Working Through a Designed Binder for TsaE, Edit by Edit

The target is TsaE, the tRNA threonylcarbamoyladenosine biosynthesis protein, from Sulfurospirillum; the chain used here may be one domain of it. The binder is a 94-residue helical minibinder.

Target sequence: MKEKIFEAGLNELEDICKFLLEILKTEGIVLLEGDLAAGKTTLVKAFARYLHLDVSKVSSPTFSIMNEYEDKIRHYDIYQKGINGFLQSGLLETLGEKDRYYFIEWADEEFETMLKNMGFDYVKVVIETKEKKRIYKVNVDAYTQSR
Starting binder sequence: MRVPREEAERFLRALEPGGDGRELLRFVREHRPYVDAALREFAAEHAEEVAEVRERAGGPEASLRDVLYYLLVADPELYRAMVASFREFVREHA

The target's site combines helix residues, among them Leu87, Gln88, Leu92, Glu93, Glu110, Met114, Asn117 and Met118, with loop residues such as Glu27, Leu95, Gly96 and Phe120. It offers greasy patches ringed by acidic groups. The starting binder meets it mainly through helices 2 and 5. On helix 2, Arg22 forms a salt bridge with the target's Glu27, and Leu25 packs on Leu92, Met118 and Phe120. On helix 5, Arg65 pairs with Glu93, Tyr69 packs on Leu87 and Leu92 and hydrogen-bonds to Glu93, and Val73 rests on Glu110 and Met114.

Every structure and every binding effect described here was computed, not measured. Each round edits the current parent, and an edited design becomes the new parent only if it is predicted to improve on it.

1. What happens when D20V replaces an acidic residue with a greasy one, in the binder loop just before helix 2? The edit is predicted to be harmful, so the starting design remains the parent. Asp20 only grazes the target's Met118, and Val20 does the same. The contacts therefore leave the drop unexplained.

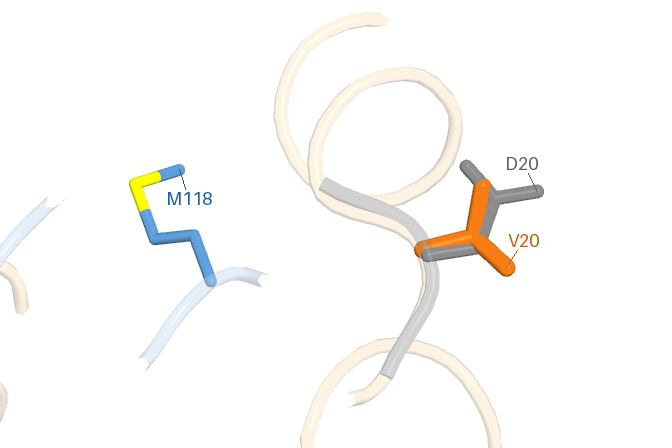
Close-up of D20V, with the old side chain in gray, the new one in orange and the target's Met118 in blue. In every panel, a dashed line is a polar contact in that particular model; the description keeps to bonds found in a majority of the models.

2. Can helix 5 take Y69L/V73R, which trades an aromatic ring for a smaller greasy chain and a small greasy residue for a long charged one? Computed binding goes down sharply, and the parent stays. Arg73 does gain a salt bridge with Glu110 and a hydrogen bond to Asn84. Leu69, however, keeps only the packing on Leu87 and Leu92, since it has no polar group to hydrogen-bond with Glu93. Arg32 on helix 3 also loses its salt bridge with Glu93. The two edits came together, so neither can be blamed alone.

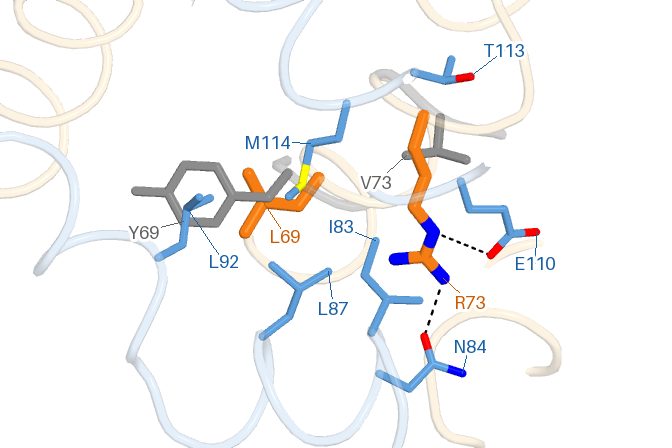
Close-up of Y69L/V73R near the target's Leu87, Leu92, Glu110 and Met114.

3. What does Y70R/L72F do, placing a positive charge and a larger ring on helix 5? The predicted effect is positive, and this design becomes the parent. Tyr70 barely reached Asn84 and Leu87; Arg70 packs on Leu87, hydrogen-bonds to Asn84 and forms a salt bridge with Glu110. Phe72 still packs on Asn117 and Met118, and its backbone keeps the hydrogen bond to Asn117. The new charge pairing is a likely contributor, though the round cannot separate the two edits.

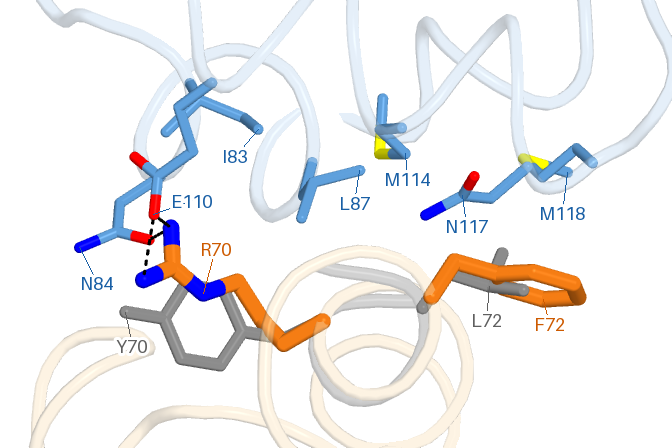
Close-up of Y70R/L72F near the target's Asn84, Leu87, Glu110, Asn117 and Met118.

4. If Arg70 now becomes proline, R70P, does the helix 5 contact survive? The edited design is predicted to bind far more weakly, and the parent is kept. Pro70 still packs on Leu87, but the hydrogen bond to Asn84 and the salt bridge with Glu110 are gone. Nearby, Tyr69 loses its contacts with Glu93. Proline has no charge to offer and tends to disrupt helices, which probably accounts for the damage reaching beyond position 70.

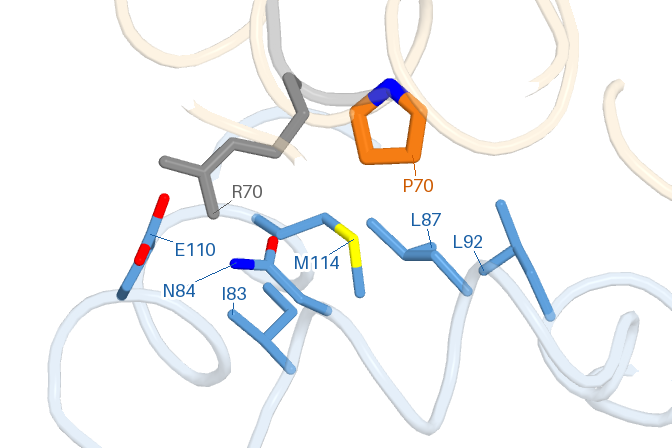
Close-up of R70P near the target's Asn84, Leu87, Leu92 and Glu110.

5. Would a greasy residue serve better at that position, in G21A/R70I, which also adds a methyl group at the start of helix 2? The pair is predicted to be strongly deleterious, and the parent does not change. Ile70 packs on Ile83 and Leu87 but cannot replace the polar contacts with Asn84 and Glu110. Ala21 packs on Met118 and Phe120, while the backbone hydrogen bond that Gly21 made with Met118 disappears. Arg56 picks up a salt bridge with Glu110, evidently without making up the loss. How much each edit costs is unknown.

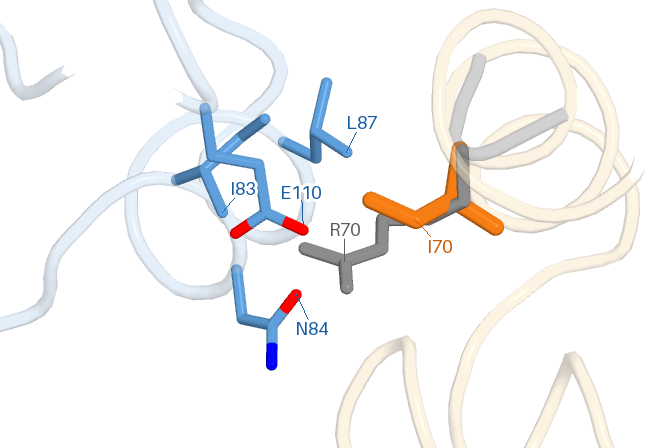
Close-up of R70I near the target's Ile83, Asn84, Leu87 and Glu110.

6. How much rests on Arg65 of helix 5, which is cut back to a methyl group by R65A? Binding is predicted to weaken, plainly but not drastically, so the parent stands. Arg65 forms a salt bridge with the target's Glu93; Ala65 hardly meets that residue. With a single edit, the lost charge pairing is the natural explanation.

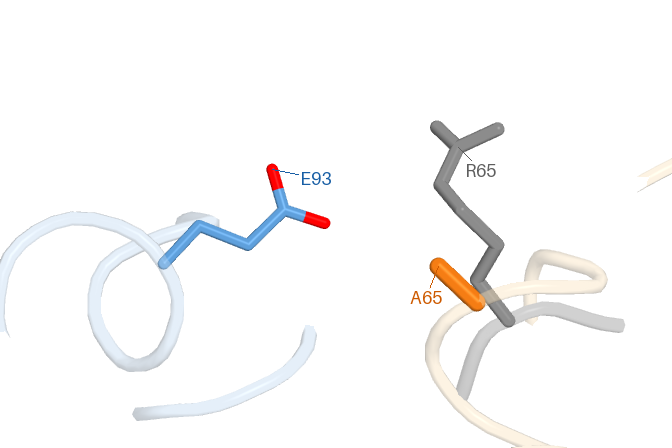
Close-up of R65A near the target's Glu93.

7. What if four positions change at once, as R32Y/G58P/R65Y/F72Y, removing two arginines, stiffening a loop and adding a hydroxyl to Phe72? Computed binding falls steeply, and the parent is retained. In the parent, Arg32 and Arg65 both pair with Glu93, and Phe72 packs on Asn117 and Met118. The edited complex has no dependable predicted placement, so its new contacts cannot be read. Losing two positive charges beside Glu93 may contribute, but the edits are not separable.

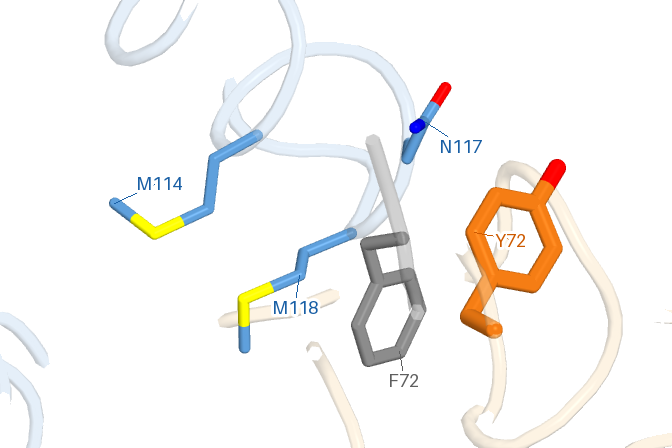
Close-up of F72Y near the target's Met114, Asn117 and Met118.

8. Does the loop before helix 2 accept a longer polar side chain, G18Q? The edit is predicted to be neutral, and the parent carries on unchanged. Gly18 sits at the margin of the site, just touching Asn117 and Gly119. Gln18 touches the same two residues and Lys116, all lightly. A side chain that gains so little contact would be expected to matter little.

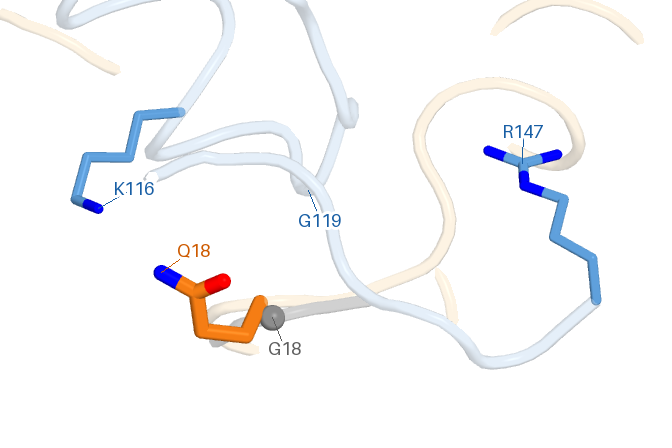
Close-up of G18Q near the target's Lys116, Gly119 and Arg147.

9. Can a positive charge stand in for the aromatic ring facing Glu93, in Y69K? The predicted effect is strongly negative, and the parent holds. Tyr69 packs on Leu87, Leu92, Glu93 and Met118 as well as hydrogen-bonding to Glu93. With Lys69 the model gives no trustworthy pose, so its contacts are unknown. Lysine could in principle pair with Glu93, but it lacks the ring that covers the greasy neighbors, a probable reason for the loss.

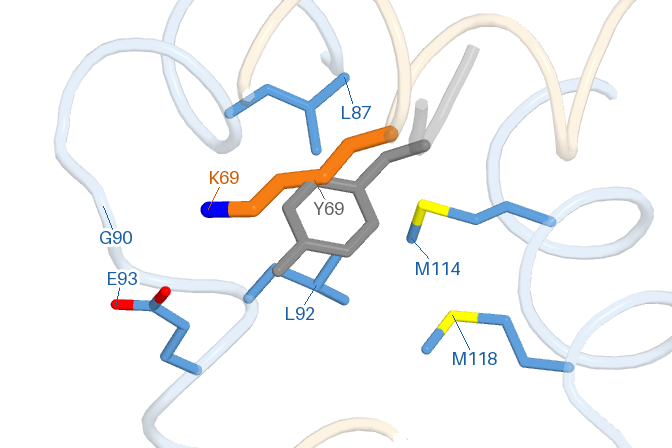
Close-up of Y69K near the target's Leu87, Leu92, Glu93 and Met118.

10. What follows when an acidic residue on helix 5 becomes an aromatic, polar one, D66H? This edit is predicted to be helpful, and its design is the new parent. Asp66 packed on Leu87 and Gln88. His66 keeps both contacts, adds packing on Asn84 and hydrogen-bonds to it. A ring that can both pack and hydrogen-bond plausibly suits this mixed patch. Val28 on helix 2 also comes to rest on Glu93.

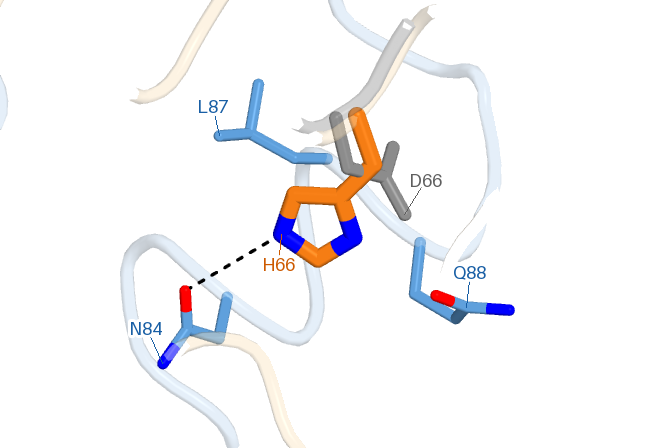
Close-up of D66H near the target's Asn84, Leu87 and Gln88.

11. Can edits away from the target matter, as in A14S/L68F/Y79L/M82L on helices 1, 5 and 6? Computed binding goes up, and all four edits pass into the new parent. None of these residues steadily touches the target before or after. Elsewhere, Leu24 now packs on Met118, and the backbones of Glu61 and Ser63 hydrogen-bond to Gln88, while Val73 loses its packing on Thr113. Those shifts do not clearly explain the gain, and no single edit can be credited.

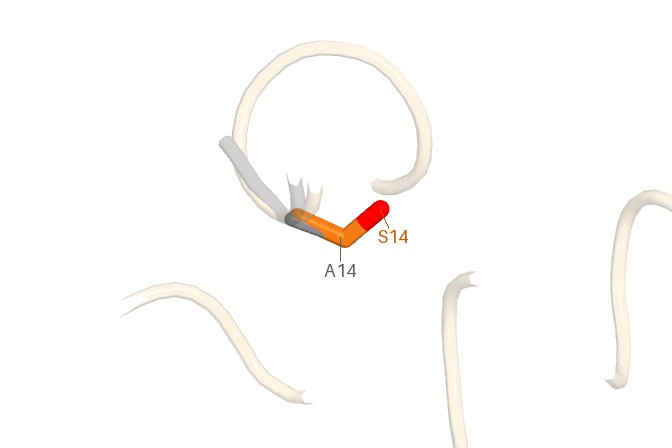
Close-up of A14S, where no target residue is near enough to be drawn.

12. How does the interface respond to G21E/R29Q/H66S/R70Y, four edits on helices 2 and 5? The combination is predicted to bind much more weakly, leaving the parent in place. In the parent, Gly21 bonds through its backbone to Met118 and Gly119, and Arg29's side chain hydrogen-bonds to the backbone of Glu93 and Leu95. His66 contacts Asn84, Leu87 and Gln88, and Arg70 pairs with Glu110. No reliable pose shows what replaces them. The edits remove two positive charges from an interface near acidic residues, a possible part of the cost.

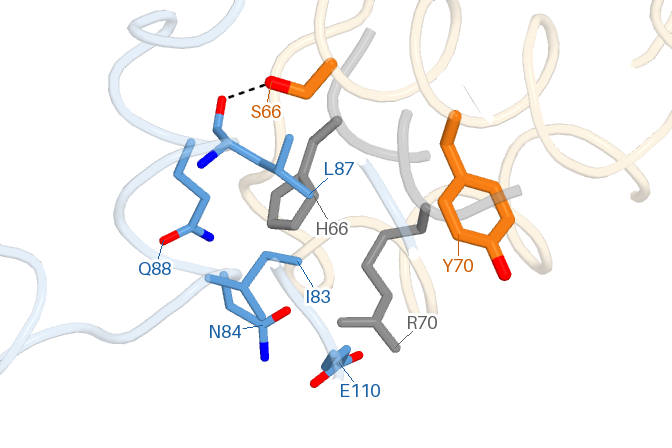
Close-up of H66S/R70Y near the target's Asn84, Leu87, Gln88 and Glu110.

13. What becomes of D20N/R22M/L24A/Y69E, which touches the loop, helix 2 and helix 5? It is predicted to be severely harmful, and the parent remains. Met22 packs on Gly28, Ile29, Tyr102 and Phe120 but gives up Arg22's salt bridge with Glu27, which Arg26 takes over. Ala24 loses Leu24's hold on Met118. Glu69 still packs on Leu87 and Leu92, yet its negative charge lies close to Glu93, where repulsion is likely. The shares of the four edits remain unknown.

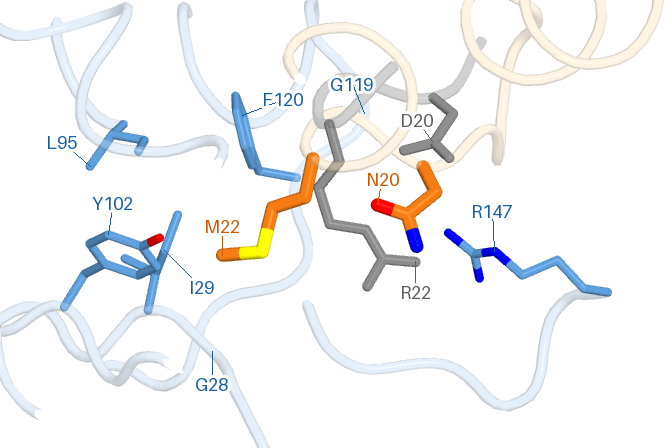
Close-up of D20N/R22M near the target's Ile29, Tyr102, Gly119 and Phe120.

14. Is there room for more bulk in G21F/L25V/A62H/S63Y, where only Leu25 gets smaller? Predicted binding drops heavily, and the parent is kept. Leu25 packs on Leu92, Leu95, Met118 and Phe120, while the backbones of Gly21 and Ser63 hydrogen-bond to the target. The edited complex lacks a confident arrangement, so these contacts cannot be followed. Crowding by the new rings is one possible cause, but the round does not isolate it.

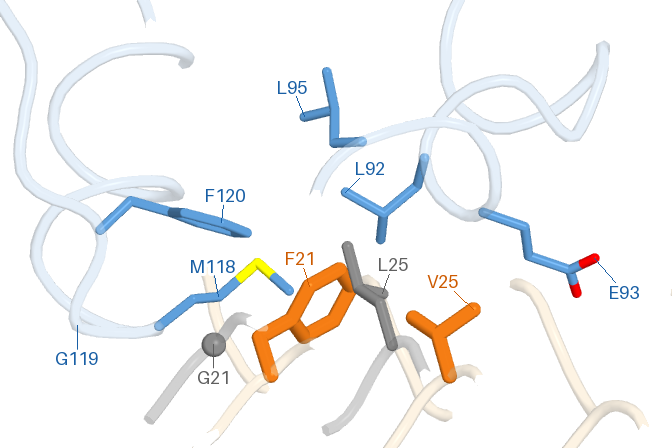
Close-up of G21F/L25V near the target's Leu92, Leu95, Met118 and Phe120.

15. Does a small polar side chain on helix 4, A57N, change anything? It is predicted to be harmless, with no real gain, so the parent continues. Ala57 and Asn57 alike only brush Asn84. The backbone hydrogen bonds of Arg56 to Asn84, and of Glu61 and Ser63 to Gln88, drop out, while Arg65 adds packing on Glu93 and Val73 on Thr113. These changes appear to balance.

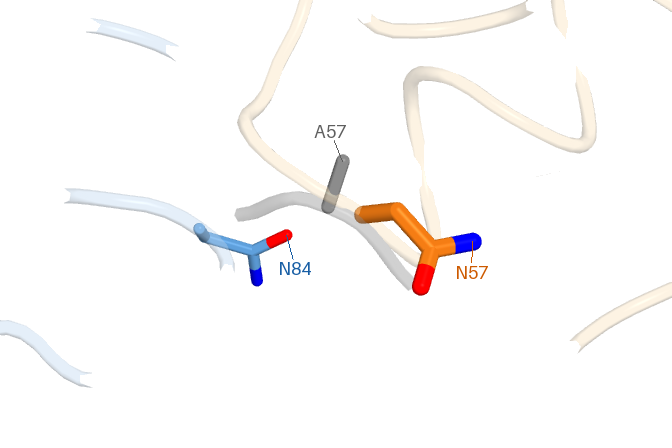
Close-up of A57N near the target's Asn84.

16. And a long charged side chain in the neighboring loop, G58K? Computed binding stays about level, and the parent is not replaced. Gly58 lightly touches Asn84; Lys58 lightly touches Gln88 instead. Arg56's backbone hydrogen bond to Asn84 is lost again. The new side chain makes no firm contact, which fits the flat result.

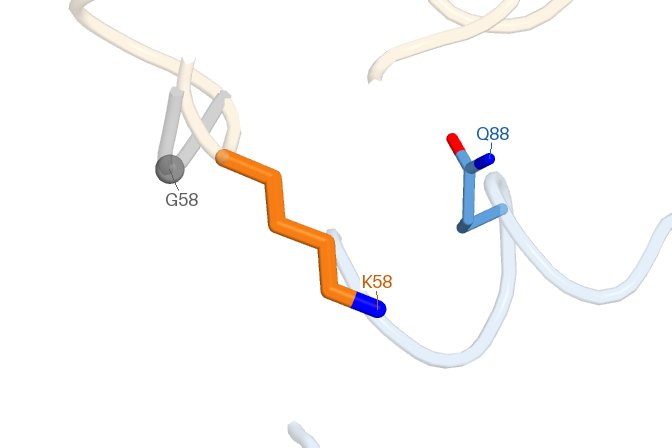
Close-up of G58K near the target's Gln88.

17. Can asparagine keep the polar contact at position 69, in A57L/Y69N? The pair is predicted to bind far more weakly, and the parent survives. Leu57 brushes Asn84 just as Ala57 did. Asn69 packs only on Leu92, losing Leu87, Glu93 and Met118 along with the hydrogen bond to Glu93. Its small size probably leaves the greasy patch poorly covered, though A57L was not tested alone.

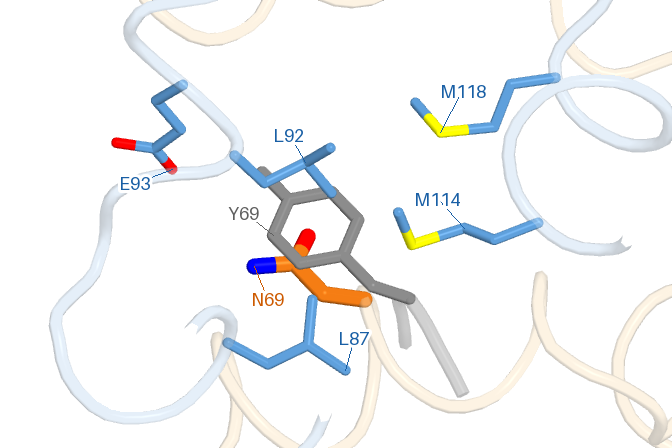
Close-up of Y69N near the target's Leu87, Leu92, Glu93 and Met118.

The overall best is therefore the parent from round 11, carrying A14S, D66H, L68F, Y70R, L72F, Y79L and M82L. It is predicted to bind far more tightly than the starting design.

Final binder sequence: MRVPREEAERFLRSLEPGGDGRELLRFVREHRPYVDAALREFAAEHAEEVAEVRERAGGPEASLRHVFYRLFVADPELLRALVASFREFVREHA

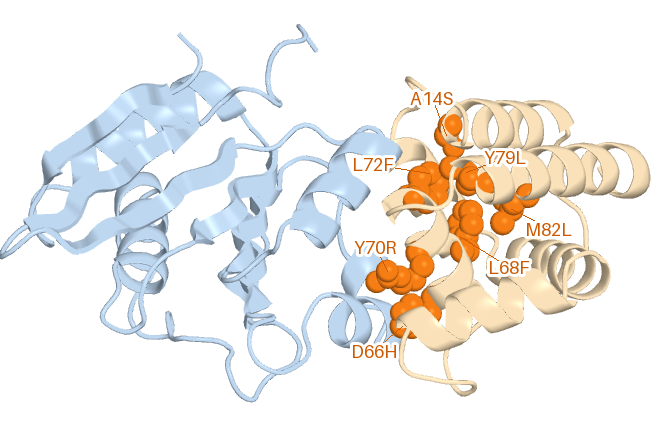
The whole final complex, with the target in pale blue, the binder in pale orange and the side chains that differ from the start as orange spheres.

What does this target want from a binder? The predictions favor a helix 5 that combines an aromatic face with positive charge. Position 69 gives the most consistent lesson: tyrosine covers Leu87, Leu92 and Met118 while hydrogen-bonding to Glu93. Lysine alone is predicted to be very costly there, and leucine, glutamate and asparagine all appear in poor combinations. Position 70 favors arginine, which reaches Asn84 and Glu110; proline alone is strongly disfavored, and isoleucine and tyrosine fare badly in company. Arginine at 65 suits Glu93 better than alanine does. Histidine at 66 improves on aspartate, while phenylalanine at 72 is supported only alongside Y70R.

On helix 2, the safer course is to keep Gly21 small, Leu25 greasy, and Arg22 and Arg29 positively charged, although their replacements were only tried in combinations. Asp20 is better not made valine. Positions 18, 57 and 58 tolerate the single edits G18Q, A57N and G58K, but offer no predicted gain from them. The main things to avoid are negative charge beside Glu93, loss of the ring at 69, and loss of the positive charge facing Glu110. Residues away from the interface deserve attention too, since four such edits together are predicted to help for reasons the contacts do not reveal.